The target is the UPF0178 protein HMPREF9488_02140 from Bacillota.

Target sequence: MRLLIDGDACPNKEEVKNLAQKYGIEMIVFADYAHLLEDDYYHVVHCEVGRDSVDMQIINQARPYDLVVTQDYGLASLLLGKQVKVIHVSGMIINIDNIDQLLMSRYISAKQRRAQKHLKGPSKRTLEIKNKFLNTLENLLENKDII

Starting minibinder: QSPKERFFRRVLRRIRRIVDAIVADGGPGDPERRARLRSAARAEIAQVRRVRPEGVARIVLRILRLLLRLLSR

Here is the predicted structure of the unmutated complex.
Amino acid sequence: MRLLIDGDACPNKEEVKNLAQKYGIEMIVFADYAHLLEDDYYHVVHCEVGRDSVDMQIINQARPYDLVVTQDYGLASLLLGKQVKVIHVSGMIINIDNIDQLLMSRYISAKQRRAQKHLKGPSKRTLEIKNKFLNTLENLLENKDII
Amino acid sequence: QSPKERFFRRVLRRIRRIVDAIVADGGPGDPERRARLRSAARAEIAQVRRVRPEGVARIVLRILRLLLRLLSR
């Protein structure tokens, strides 16, 4: 198992790195070159600036049973077809059983989200999402031999 | 379940069949099969564009465009 990070979407890269190191998981961050990311542990794949450049590199390089961190349901849908595991940045596991419902719920709730202005919200809500994400990620990395 | 929801569920199932066909190909695949899959993806784009591109339609179009790039050189 490798851990592949959508560098444009994933917050908390230091905490994610600490988990990957704890469980001995190879970590790869895909980011466009506008951000000069370097690290002693994770490898950075620098992508061309442009729409979908990061997504295309993730899709091309992902292998069966890799784990991808992203917020993009479109990318997730294609990765699931390649037997790639996907965790959303909210901590939700995306799989064949739930992806269609997740896509449909975005259609239903798009107006509500705009009206409520659910940007990066209060610190309490953000912390709850962060903890769920990190806890779920840790469980997936700890159980890497379970498919 | 609304008519729009039924339409998009049908499109999503077709997308999955195209992705499964790529995976079953076991690699680069033969050019004729890739051309047929590109043609199928373009046909789905045309059908989705008849629906205004908001919400799921926009997400579905993004998936189809990424898929076309995967099937292209």
């Amino acid at each position: 198992m490798r851990l592949l990070i959508d560098g444009d979407a994933c917050p908390n890269k230091e905490e994610v790195k600490n988990l990957a190191q704890k469980y001995g998981i190879e970590m790869i961050v895909f980011a466009d070159y506008a951000h000069l990311l370097e690290d002693d542990y994770y490898h950075v794949v620098h992508c061309e600036v442009g729409r979908d450049s990061v997504d295309m590199q993730i899709i091309n390089q992902a292998r069966p049973y890799d784990l991808v961190v992203t917020q993009d349901y479109g990318l997730a849908s294609l990765l699931l077809g390649k037997q790639v595991k996907v965790i959303h940045v909210s901590g939700m596991i995306i799989n064949i059983d739930n992806i269609d419902q997740l896509l449909m719920s975005r259609y239903i709730s798009a107006k509500q989200r705009r009206a409520q202005k659910h940007l990066k919200g209060p610190s309490k809500r953000t912390l709850e999402i962060k903890n769920k994400f990190l806890n779920t990620l840790e469980n997936l990395l700890e159980n890497k031999d379970i498919i | 379940q609304s008519p729009k929801e039924r339409f998009f569920r049908r499109v999503l199932r077709r997308i999955r069949r195209i992705v499964d066909a790529i995976v079953a190909d076991g690699g680069p695949g033969d050019p004729e099969r890739r051309a047929r899959l590109r043609s199928a993806a373009r046909a789905e784009i045309a059908q989705v564009r008849r629906v205004r591109p908001e919400g799921v339609a926009r997400i579905v179009l993004r998936i189809l465009r990424l898929l076309l790039r995967l099937l292209s050189r």

Every structure and outcome described here is a computer's prediction of the interface, and none is a laboratory measurement.

The first mutant is L12->M/I63->M, in the binder's first and third helices. Neither old residue has an identifiable partner, because the starting design finds no reliable position on the target. The mutant is a far better predicted binder and becomes the parent, the design on which later swaps are made and against which they are judged. M12 rests against target L103, and M63 against target G74 and L78. Methionine is long, flexible and nonpolar, and may reach surfaces that the branched residues could not, though the two swaps share the credit.

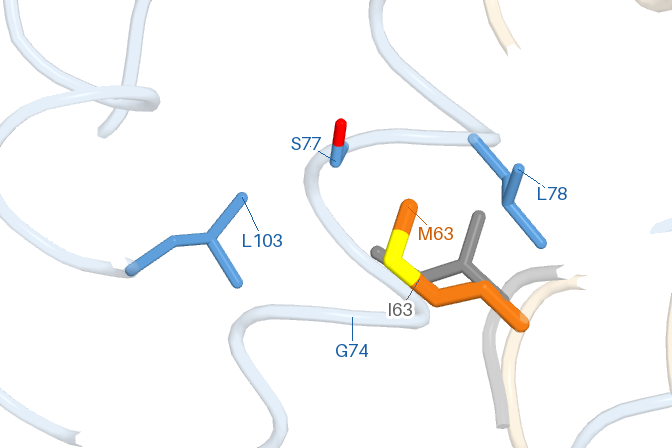
I63->M near target G74, S77, L78 and L103, with the old side chain in gray, the new one in orange and target residues in blue. Each close-up shows one of several predicted models, with close polar atoms joined by dashes; only those that persist from model to model count as bonds in the text.

In V19->L/E54->N, the first-helix valine lies against target G81, while the loop glutamate has no lasting partner. This pair is computed to be highly unfavorable, and the binder loses its defined placement. Glycine lets a neighbor come close to the backbone, so the longer leucine may crowd G81, although an effect of the loop swap cannot be excluded.

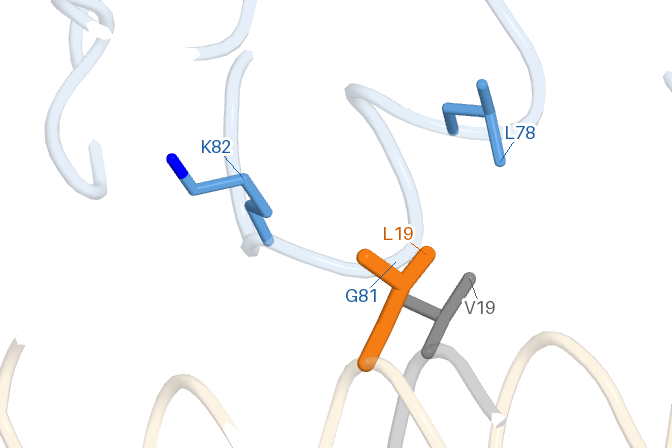
V19->L beside target L78, G81 and K82.

G55->S/L66->S alters the third helix. Binder G55 makes no regular contact, whereas L66 nestles among target D52, D55, M56, I59 and L78. The mutant ranks far worse, with no dependable docking. Serine is small and polar, and probably leaves the nonpolar side chains of this patch uncovered.

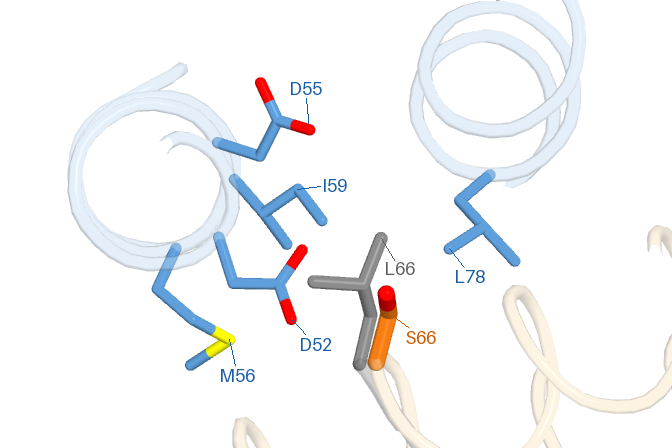
L66->S overlaid on the parent's pose, with target D52, D55, M56, I59 and L78.

The swaps F8->V/M12->A shorten two first-helix side chains. Both old residues touch target L103, and F8 also reaches target M104. Together the swaps are predicted to destabilize the complex greatly, and no clear arrangement emerges. Trimming both presumably removes too much hydrophobic cover from L103, but their separate costs are unknown.

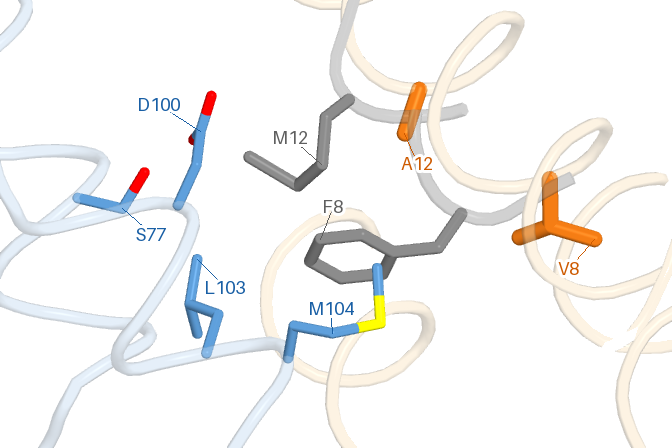
F8->V/M12->A overlaid on the parent's pose, with target S77, D100, L103 and M104.

E5->F/R16->Y puts aromatic rings in the same helix, where E5 leans on target M104 and R16 forms a salt bridge with target D100. The result is a much poorer predicted binder whose position is uncertain. Tyrosine cannot supply a positive charge to pair with D100, which is a plausible cause, though the ring at position 5 may also matter.

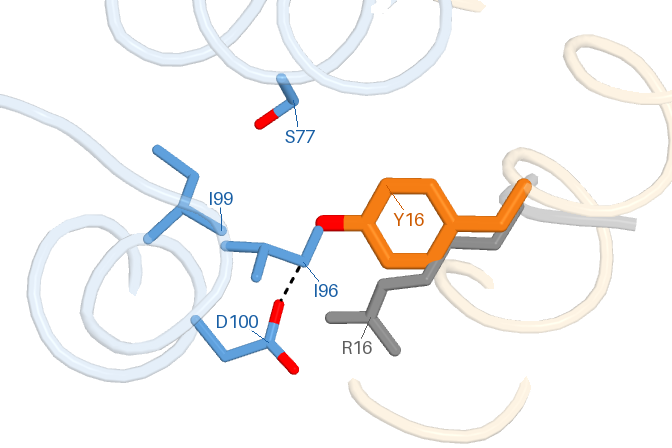
R16->Y with target S77, I96, I99 and D100.

With E5->L/I15->L, the residues replaced are the glutamate against target M104 and a first-helix isoleucine that only grazes target L78. The mutant ranks much worse and has no settled binding mode. These modest contacts do not explain so large a loss. One possibility is that I15 helps hold the binder's own helices in register.

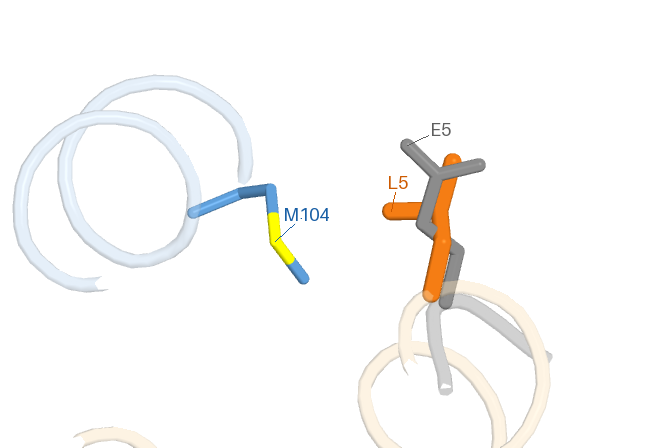
E5->L next to target M104.

E5->D/F8->K shortens the acid beside target M104 and replaces the ring that covers target L103 and M104. The computed effect is strongly unfavorable, and the placement again becomes unreliable. Lysine brings a charge to a nonpolar patch, and aspartate has less reach and suits a helix less well than glutamate, so either could be responsible.

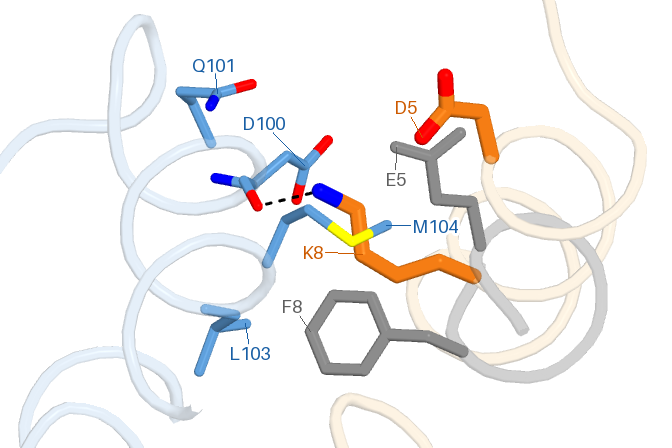
E5->D/F8->K with target D100, Q101, L103 and M104.

In R16->Y/L67->E, the arginine is the partner of target D100, and the third-helix leucine sits against target L78. A large destabilization of the complex is predicted, with no trustworthy pose. Beyond giving up the salt bridge, this mutant would set a carboxylate against a leucine, where it is unlikely to recover the cost of shedding water.

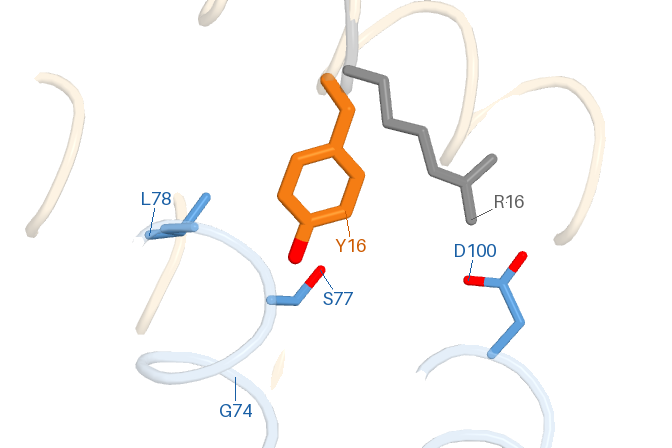
R16->Y overlaid on the parent's pose, with target G74, S77, L78 and D100.

V23->T/L66->M changes a first-helix valine that touches target K82 and the leucine amid target D52, D55, M56, I59 and L78. This mutant ranks better, and both swaps pass into the new parent. T23 keeps the K82 contact, while M66 retains D55, M56 and L78 but no longer meets D52 or I59. Threonine preserves valine's shape and adds a hydroxyl that may suit the surroundings of a lysine. Methionine, unlike the earlier serine, keeps position 66 large and nonpolar. The contacts do not show which swap helps.

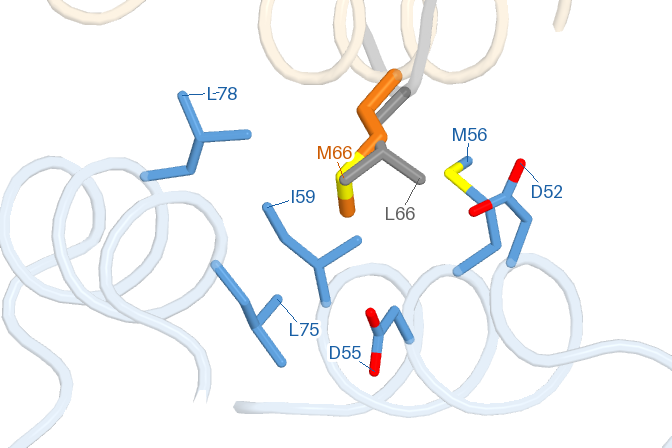
L66->M among target D52, D55, M56, I59, L75 and L78.

I15->V/L70->V trims the isoleucine at the edge of target L78 and a third-helix leucine lying across target M56 and I59. Predicted binding is far poorer, and the model cannot place the binder with confidence. Valine may be too short to span M56 and I59, and it favors helices less than leucine does. Position 15 has now changed in two mutants with large losses, though never alone.

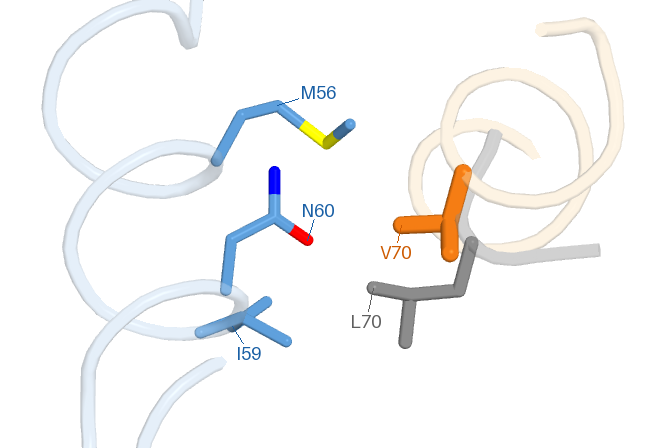
L70->V facing target M56, I59 and N60.

D20->A/P53->G involves a first-helix aspartate and a loop proline, neither in steady contact with the target. The pair is computed to be favorable, and this mutant takes over as parent. A20 brushes target G81, and G53 still has no partner. Elsewhere, binder M12 gains contact with target D100 and binder R16 settles against target S77 and G81, while binder F8 leaves target L103, M104 and Y107. Removing a charge near G81 or loosening the loop may let the first helix seat differently.

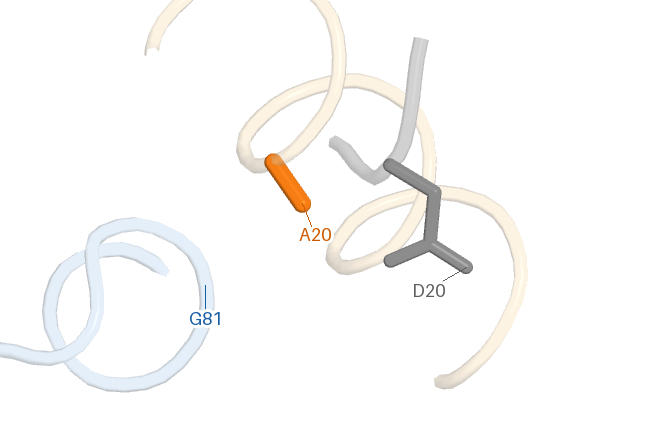
D20->A near target G81.

E5->Q/R52->K makes two conservative swaps, at the glutamate against target M104 and at a loop arginine with no persistent partner. The mutant is a poorer predicted binder. Q5 only skims M104, and K52 remains unengaged. Binder R16 loses its packing against target S77 and G81, binder M63 leaves S77, and binder F8 moves onto target D100, L103 and M104. The previous shift of the first helix seems to be partly undone.

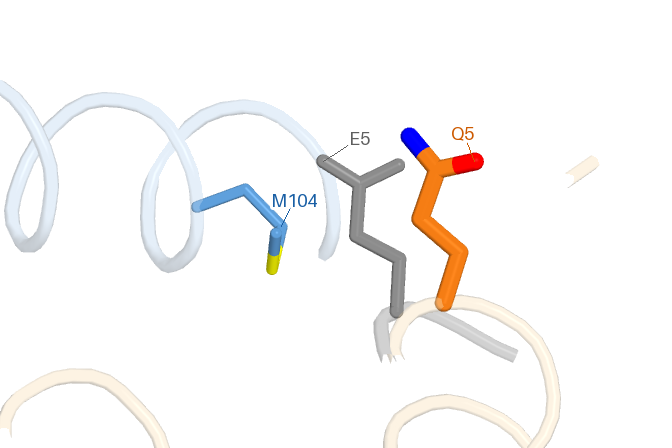
E5->Q beside target M104.

In M12->H/A20->L, the methionine covers target D100, L103 and M104, and the alanine lightly meets target G81. The swaps are predicted to destabilize the complex. H12 hydrogen bonds to target S77 and D100 and lies against target I99 and L103, while L20 still only grazes G81. Binder R16, however, loses its hydrogen bond to S77 and its packing against S77 and G81, as binder F8 returns to the target. Histidine may be competing for the arginine's partners, so its new hydrogen bonds need not be a net gain.

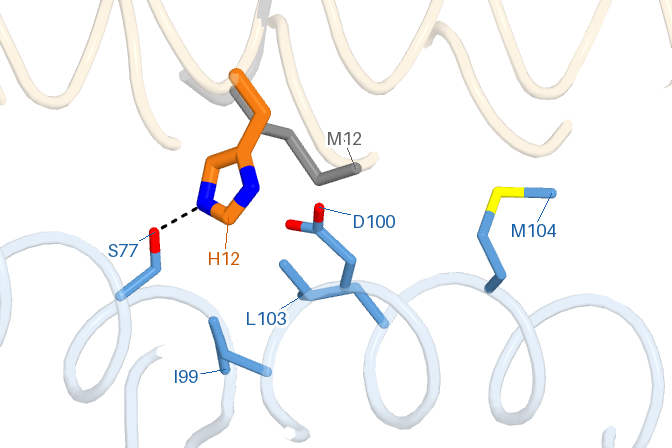
M12->H with target S77, I99, D100, L103 and M104.

E5->L/V56->A changes two residues that touch target M104, from the first and third helices. The mutant ranks worse. L5 maintains that contact, but A56 makes only glancing contact with target M104 and Y107. Binder M12 loses target D100 and binder M63 loses target S77, although binder T23 picks up target P64. Thinner packing at position 56 is a likely cost. Since L5 is compatible with a defined pose here, the earlier collapse of E5->L/I15->L may owe more to position 15, though the parents differ.

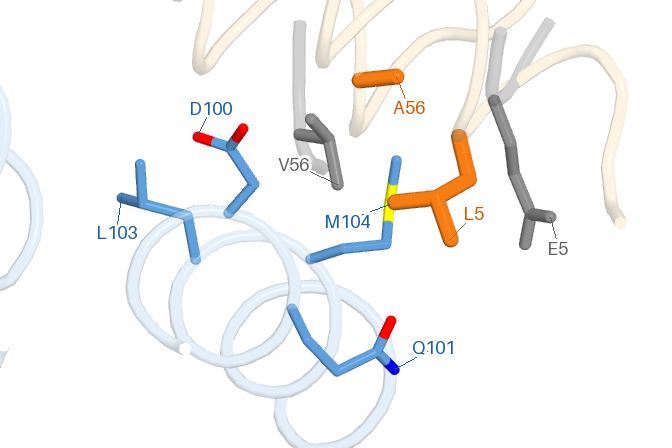
E5->L/V56->A with target D100, Q101, L103 and M104.

R9->E/L70->F replaces a first-helix arginine that hydrogen bonds to target Q101 and the leucine over target M56 and I59. The combination is computed to be very unfavorable. E9 finds no stable partner, and F70 touches target I59 and N60 but not M56. Binder E5 leaves target M104, binder R16 slips off target S77 and G81, and binder F8 comes back into contact. The new acid may be repelled by target D100, and the rigid ring may fit poorly where leucine lay.

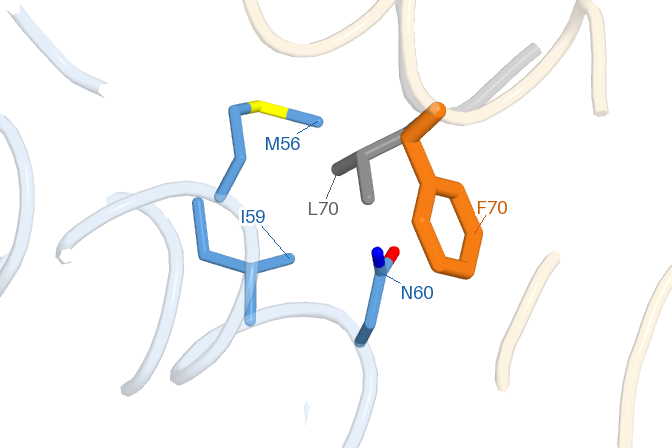
L70->F against target M56, I59 and N60.

R16->S/L70->F pairs the same swap over target M56 and I59 with a change at the arginine that bridges to target D100, hydrogen bonds to target S77 and lies along target G81. This mutant is a far poorer predicted binder, lacking any well-defined pose. Serine has neither arginine's reach nor its charge. F70 still allowed a pose in the previous mutant, which suggests that losing R16 adds to the damage.

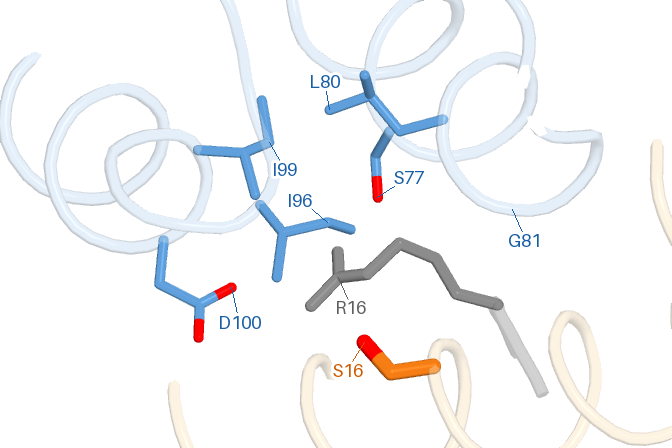
R16->S with target S77, L80, G81, I96, I99 and D100.

M66->H/L70->Q makes two third-helix residues more polar. M66 contacts target D55, M56 and L78, and L70 contacts target M56 and I59. The complex is predicted to be severely destabilized, and its geometry is unresolved. The new side chains are fairly similar in size to the old, so the loss probably reflects this patch's preference for hydrophobic partners.

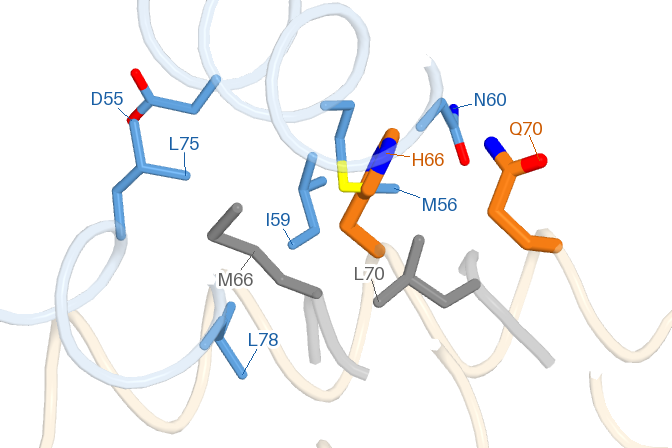
M66->H/L70->Q overlaid on the parent's pose, with target D55, M56, I59, N60, L75 and L78.

R9->W/A20->D replaces the arginine bonded to target Q101 and restores the original aspartate where alanine brushes target G81. The mutant ranks worse. W9 lies against target D100 and M104 without the Q101 hydrogen bond, and D20 has no steady contact. Binder F8 regains target L103, M104 and Y107, while binder M12 loses D100 and binder R16 loses target S77. This largely reverses the changes seen with D20->A/P53->G, hinting that alanine contributed there, although tryptophan clouds the comparison.

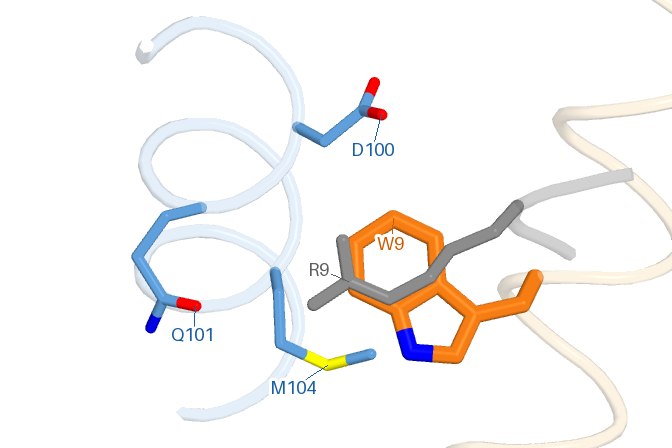
R9->W near target D100, Q101 and M104.

The best design carries L12->M/A20 and the other retained changes, which in full are L12->M/D20->A/V23->T/P53->G/I63->M/L66->M. It ranks far better than the starting design and has a confidently predicted interface.

Final sequence: QSPKERFFRRVMRRIRRIVAAITADGGPGDPERRARLRSAARAEIAQVRRVRGEGVARIVLRMLRMLLRLLSR

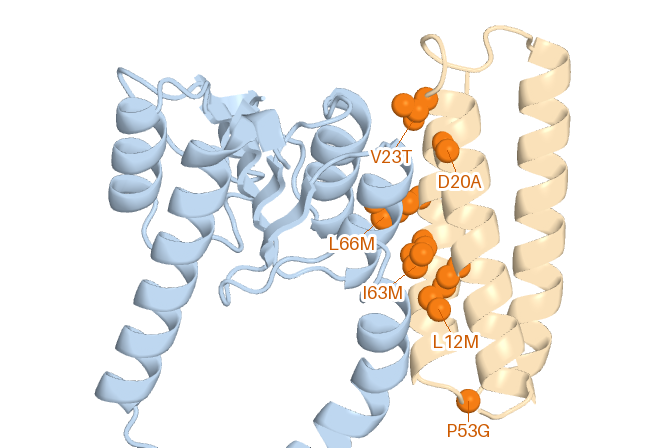
The whole final complex, with the target in pale blue, the binder in pale orange and side chains that differ from the start as orange spheres.

The predictions favor a binder that covers this target's hydrophobic patches with flexible aliphatic side chains from two helices. On the first helix, that means M12 over target L103 and M104, supported by polar anchors: R16 paired with target D100 and S77, and R9 bonded to target Q101. Binder E5 is retained beside target M104. Compact residues are preferred at binder positions 19, 20 and 23, along target G81 and K82.

On the third helix, the predictions favor M63 against target G74 and S77, M66 against target M56 and L78, L70 across target M56 and I59, and V56 against target M104. Binder R62 forms salt bridges with target D52, D55 and D72, and binder R69 lies against target M56, but neither was varied.

The changes to avoid, by these predictions, are polar residues at binder positions 66, 67 and 70, a shorter or aromatic residue at 70, loss of the arginines at 9 and 16, and added bulk or negative charge near target G81. Binder I15 is best kept despite its slight contact. Extra contacts are no guarantee of better predicted binding, since every mutant that brought binder F8 back to the target also loosened R16 and ranked worse. All swaps were made in pairs, so each preference for a single position remains an inference.